Client: The target is a nucleotidyltransferase domain-containing protein from Sulfurimonas.

Target sequence: MAKIDKIKKIIHNINEIEFAYLFGSYAKNTQTDKSDIDIAVHVKEEYNNFDTKLKIHHKLEINLHKDIDLIILNNAKNFDLLEDIFNEGIILQDAKDDERILFELAKEHEIQDYKIFKRMLDVA

Starting minibinder: PSRYERLFIELIENALKRATSHVDLLKRLVKIVSRMPDIDIDFLVKQLKKAAKKEGKEKELAKVIEKIKNMTGYEIVEYLKELVEEAEQ

Folding the sequences together gives this model.
Amino acid sequence: MAKIDKIKKIIHNINEIEFAYLFGSYAKNTQTDKSDIDIAVHVKEEYNNFDTKLKIHHKLEINLHKDIDLIILNNAKNFDLLEDIFNEGIILQDAKDDERILFELAKEHEIQDYKIFKRMLDVA
Amino acid sequence: PSRYERLFIELIENALKRATSHVDLLKRLVKIVSRMPDIDIDFLVKQLKKAAKKEGKEKELAKVIEKIKNMTGYEIVEYLKELVEEAEQ
């Protein structure tokens, strides 16, 4: 889709970003004209701060002329959301080497622990 | 396959595709197995064979694959590290 290719180009020009996903309605091709564009990014750790989030958000909004829902993955703990991103997301930019895969593997351990904890609460 | 298995397959495929030399390939495999020392060895061997065939590296890895079949993940890491050291001498 031409829109996704445009998003990829914008992401590629942001040096702070290591890897990124498109998720939500745009990734599922269920978006409407009113839909926000849901983007998740993992940034270089030296840029893991609120000012960087604001900068990336602004660059995306200006270039895409759309409302952007931006998630910073570096410390994300919403495990249901992370699972959706990993299963249904479209990779906008991949990391150098295997860094994205290793991030997903580490988060998969946390997700499995969370599911075990949730299951114990439901049974109780 | 599970998400763990899919991620592991991707790691192995990337190692075979992206390695710039035999030594670089061995170093990449050390990193992969070091992160997952309790992986099913039969699964590891199967995926290494598939990726090696896909990348035309079957001969390069034949001896390594035959050797690791009867090893634990910890033994494989040590074996691969030894091969890297020998190649770098």

Consultant: All structures and outcomes here come from computation, with none measured experimentally.

Client: What do R3N and L11V do in the binder's first helix?

Consultant: Predicted binding is about the same, so the start remains the running best. Binder Arg3 pairs with target Glu104 and lies against Phe86 and Glu108; Asn3 keeps Glu108 and hydrogen-bonds to target Asn87. The shorter Val11 retains target Asp98 and Leu102 but loses Ile101. Gains and losses may cancel.

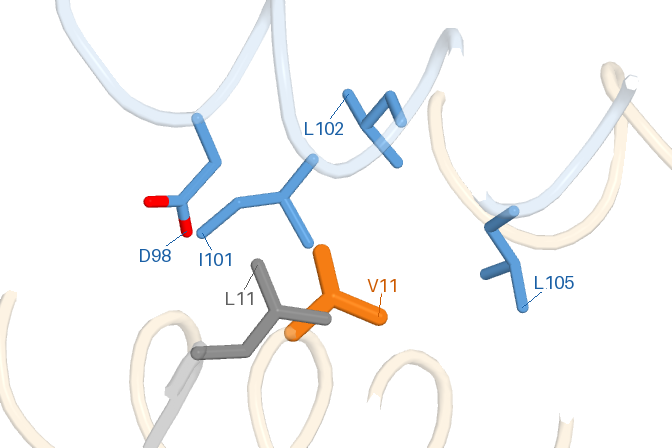
L11V beside target Asp98, Ile101 and Leu102, with the old side chain gray, the new one orange and target residues blue. These views use one predicted model apiece and draw its polar contacts as dashes; only those that persist from model to model count as bonds in the text.

Client: What about R3E?

Consultant: It is predicted to weaken binding greatly, and no reliable pose emerges. The replacement puts a negative charge near target Glu104 and Glu108, so repulsion is a plausible cause.

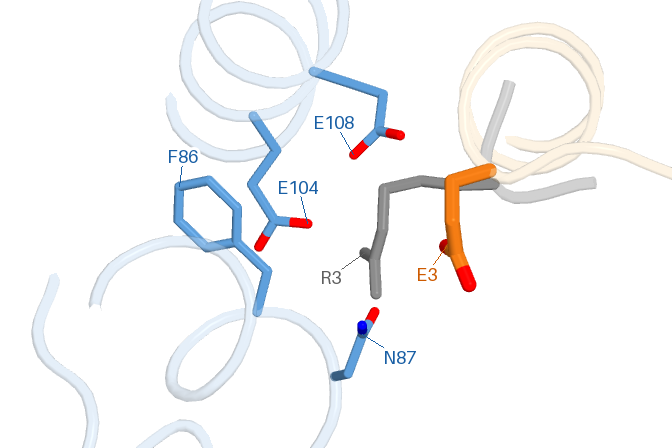
R3E near target Phe86, Glu104 and Glu108.

Client: And R6N with N14G?

Consultant: The pair brings a large predicted loss and an uncertain pose. Binder Arg6 has no consistent target contact, while Asn14 hydrogen-bonds to target Asp98. Glycine gives up that side chain and may loosen the helix, but neither replacement can be singled out.

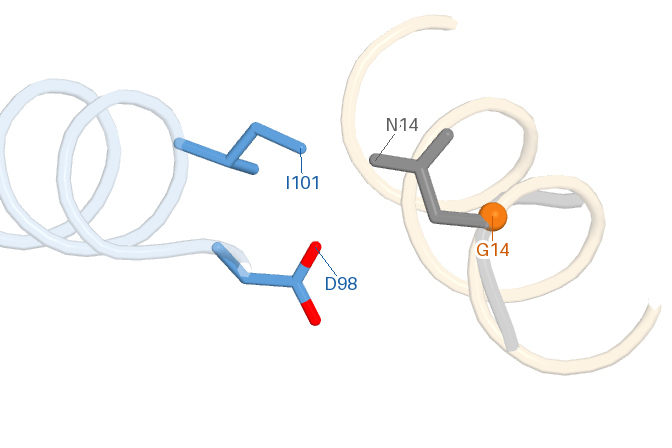
N14G near target Asp98 and Ile101, overlaid on the earlier pose.

Client: How does a design with R3K and L7F fare?

Consultant: Predicted binding is much weaker, again without a dependable pose. Lysine preserves the charge at binder position 3. Leu7 nestles against target Ile101, Glu104 and Leu105, where a phenylalanine might be crowded, though either change could be responsible.

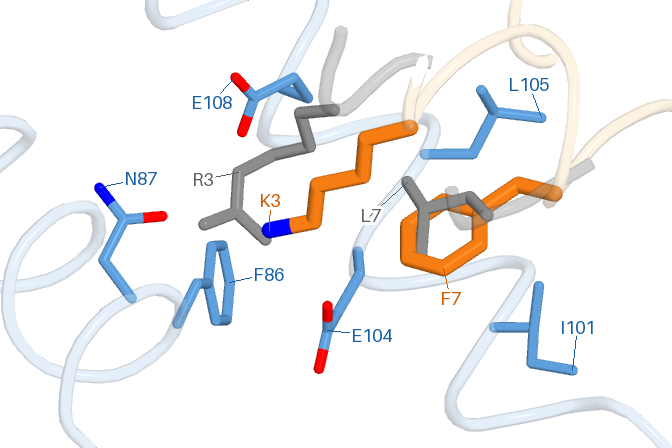
R3K and L7F with target Phe86, Ile101, Glu104, Leu105 and Glu108.

Client: What happens with R3P?

Consultant: Predicted binding is essentially unchanged. Binder Pro3 still touches target Glu108 but gives up Phe86 and the salt bridge to Glu104. That bridge appears dispensable here, and proline is often tolerated near a helix's start.

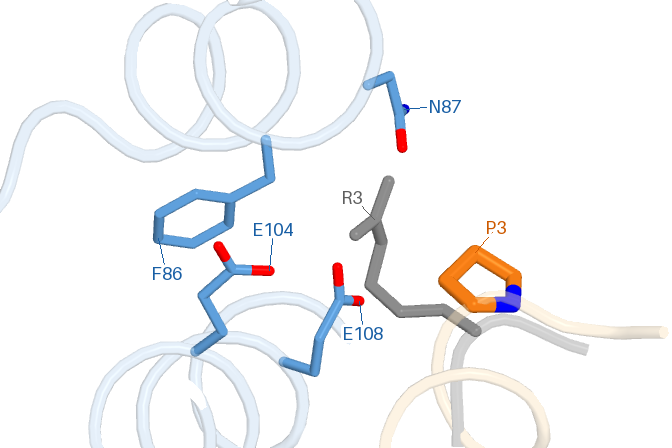
R3P near target Phe86, Glu104 and Glu108.

Client: And K31M, in the second helix?

Consultant: This is predicted to strengthen binding and becomes the running best. Binder Lys31 has no stable contact, whereas Met31 rests on target Leu102, a likely fit between nonpolar side chains. Binder Arg28 also gains a salt bridge to target Asp97, and Phe8 takes over from Met36 against target Leu105.

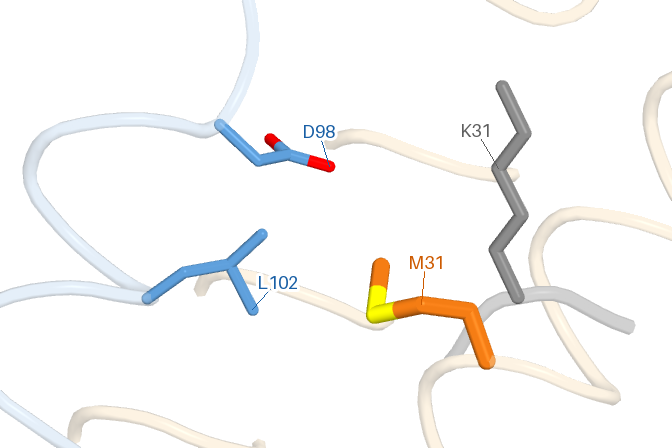
K31M beside target Asp98 and Leu102.

Client: What does E10A do to that design?

Consultant: Predicted binding is weaker. Binder Glu10 forms a salt bridge with target Arg100 and leans on Ile101, while alanine only grazes Ile101. Those interactions seem to outweigh the glutamate's closeness to the like charge of target Asp94.

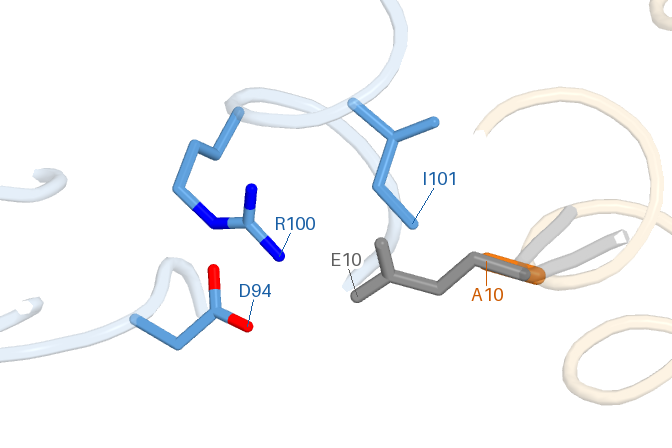
E10A with target Asp94, Arg100 and Ile101.

Client: How about Y4T with E10Y?

Consultant: Together they give a predicted loss. Binder Tyr4 covers target Leu105, Glu108 and His109; threonine trades that for a hydrogen bond to Gln112. Binder Tyr10 keeps target Ile101 but cannot form the salt bridge to Arg100. Either sacrifice could matter.

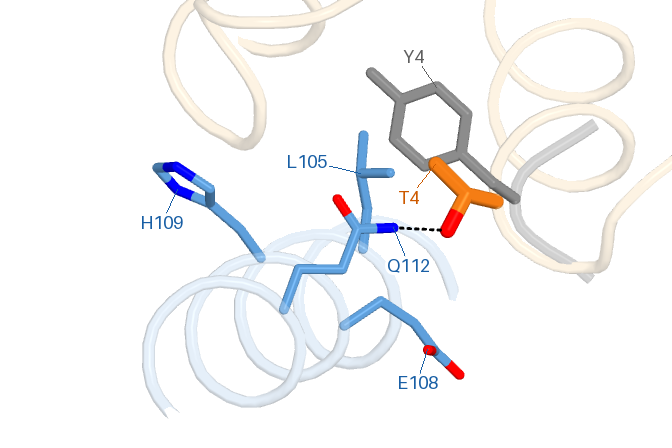
Y4T near target Leu105, Glu108, His109 and Gln112.

Client: What comes of F8A?

Consultant: It yields a predicted gain and joins Met31 in the running best. Binder Ala8 loses the ring's contact with target Leu105, but Met36 returns there, and Glu10 no longer sits close to target Asp94. Removing bulk may let the binder settle more comfortably.

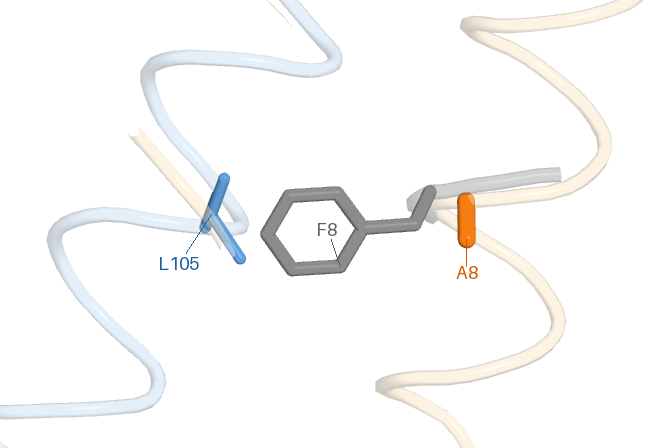
F8A beside target Leu105.

Client: And L7F by itself?

Consultant: It is predicted to weaken binding sharply. Binder Phe7 meets the same target residues as leucine: Ile101, Glu104 and Leu105. Meanwhile binder Arg3 loses target Glu108, and Glu10 approaches target Asp94 again. The ring may lack room in these surroundings.

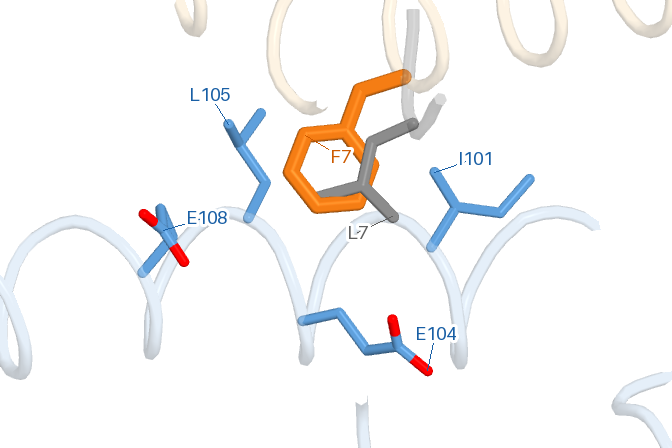
L7F among target Ile101, Glu104, Leu105 and Glu108.

Client: What about H22L with M31K?

Consultant: That design has weaker predicted binding. Binder position 22 makes no lasting contact with either side chain. Restoring Lys31 removes the contact with target Leu102, and binder Arg18 and Arg28 lose their salt bridges to target Asp97. This fits the earlier K31M result, although H22L may contribute.

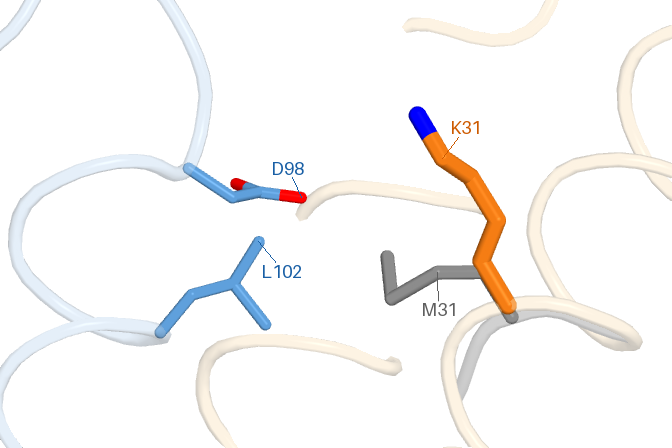
M31K near target Asp98 and Leu102.

Client: What if L7F comes with L11A?

Consultant: Predicted binding is stronger, and both replacements enter the running best. Binder Phe7 now reaches target Phe86 and Glu108 as well as Ile101, Glu104 and Leu105. Ala11 keeps only target Ile101, releasing Asp98 and Leu102, and binder Asn14 loses its hydrogen bond to Asp98. Positions 7 and 11 are a helical turn apart, so shrinking one probably makes room for the ring at the other.

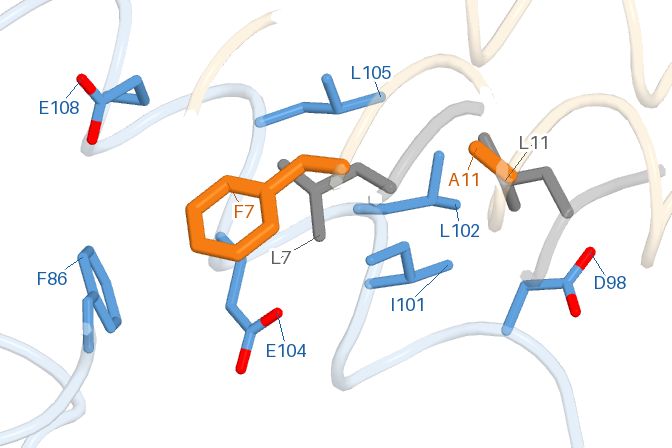
L7F and L11A with target Phe86, Ile101, Leu102, Glu104, Leu105 and Glu108.

Client: How does R3Y do from there?

Consultant: The predicted loss is large. Binder Arg3 now forms salt bridges with target Glu83 and Glu108, hydrogen-bonds to Asn87 and lies against Phe86, despite nearby Lys115. Tyrosine only touches Asn87. Arginine may matter more in this arrangement than at the start, or the ring may fit poorly.

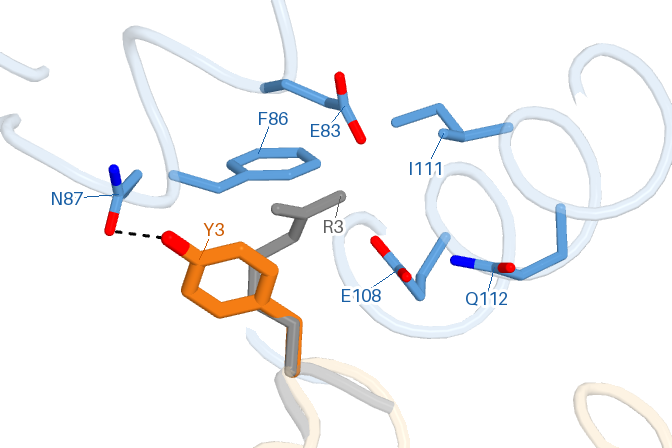
R3Y near target Glu83, Phe86, Asn87 and Glu108.

Client: And F7L, keeping Ala11?

Consultant: Predicted binding becomes far weaker. Binder Leu7 holds target Glu104 and Leu105 but loses Phe86, Ile101 and Glu108, while binder Arg3 parts from target Glu83. So Ala11 alone does not account for the earlier gain; it seems to need the ring to fill the space.

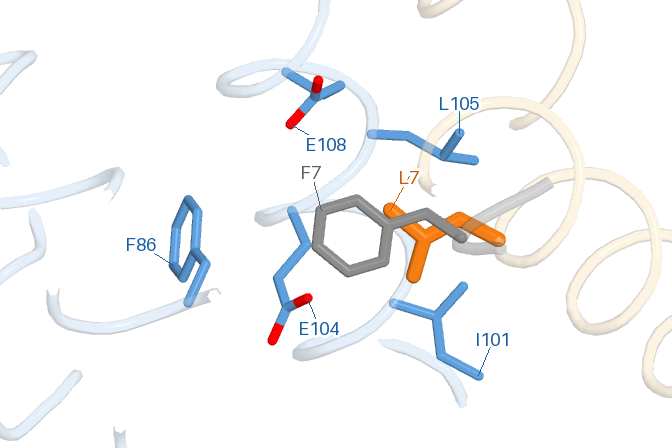
F7L with target Phe86, Ile101, Glu104, Leu105 and Glu108.

Client: What does R28K change?

Consultant: It is predicted to weaken binding. Binder Lys28 bridges to target Asp97 and Asp98 just as arginine does, so its own contacts do not explain this. Binder Arg18 loses its bridge to Asp97, hinting that geometry matters alongside charge.

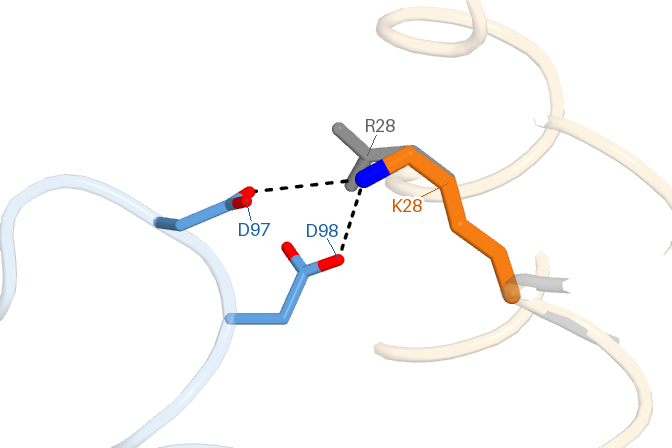
R28K beside target Asp97 and Asp98.

Client: How about Y4R with F7L?

Consultant: There is a large predicted loss, and the pose moves. Binder Tyr4 lies against target Leu105 and Glu108, next to Phe7's broad footprint, but neither Arg4 nor Leu7 keeps a consistent contact. F7L alone already causes a large predicted loss, leaving Y4R's share unclear.

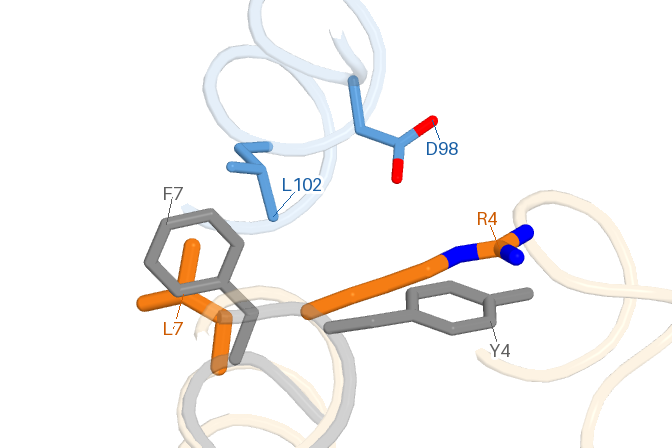
F7L and Y4R with target Asp98 and Leu102, the old binder overlaid on the new pose.

Client: And R28Y with R35F?

Consultant: Predicted binding is much weaker, with no trustworthy pose. Binder Tyr28 lacks the charge that pairs with target Asp97 and Asp98. Phe35 substitutes a rigid ring for the flexible arginine lying along target Leu102 and Ala106. Their effects cannot be separated.

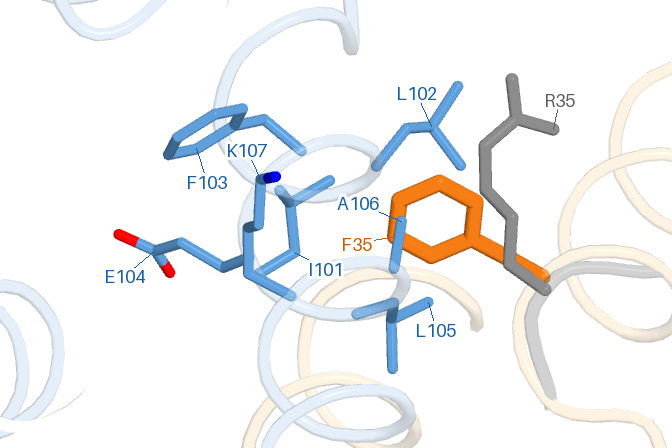
R35F near target Leu102, Leu105 and Ala106, overlaid on the earlier pose.

Client: Which design is best overall?

Consultant: The one carrying L7F, F8A, L11A and K31M. Its predicted binding is far stronger than the start's, with a confidently modelled interface.

Final sequence: PSRYERFAIEAIENALKRATSHVDLLKRLVMIVSRMPDIDIDFLVKQLKKAAKKEGKEKELAKVIEKIKNMTGYEIVEYLKELVEEAEQ

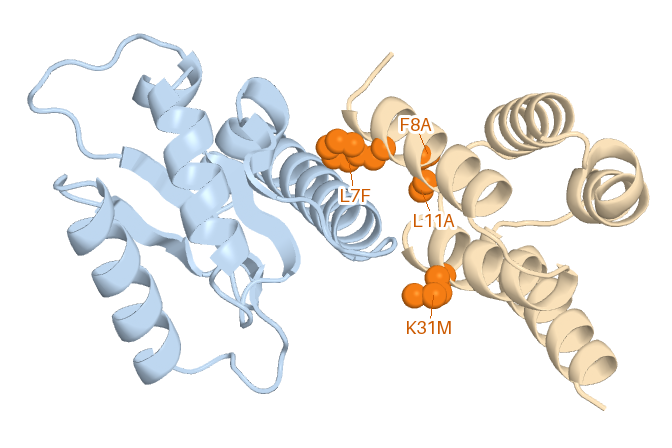
The final complex, with the target pale blue, the binder pale orange and side chains differing from the start as orange spheres.

Client: What does this target want from a binder?

Consultant: The predictions favor nonpolar coverage of target Phe86, Ile101, Leu102 and Leu105. Binder Phe7 is central, provided it comes with the small Ala11. Alanine is also preferred to phenylalanine at position 8, and methionine to lysine at 31. Tyr4 and Arg35 add coverage, though neither is replaced alone.

Around that patch, they favor complementary charges: binder Arg3 by target Glu83 and Glu108, Glu10 by target Arg100, and Arg18 and Arg28 by target Asp97 and Asp98.

They disfavor glutamate or tyrosine at binder position 3, alanine at 10 and even lysine at 28. Positions 7 and 11 are best chosen together, avoiding both Phe7 with Leu11 and Leu7 with Ala11.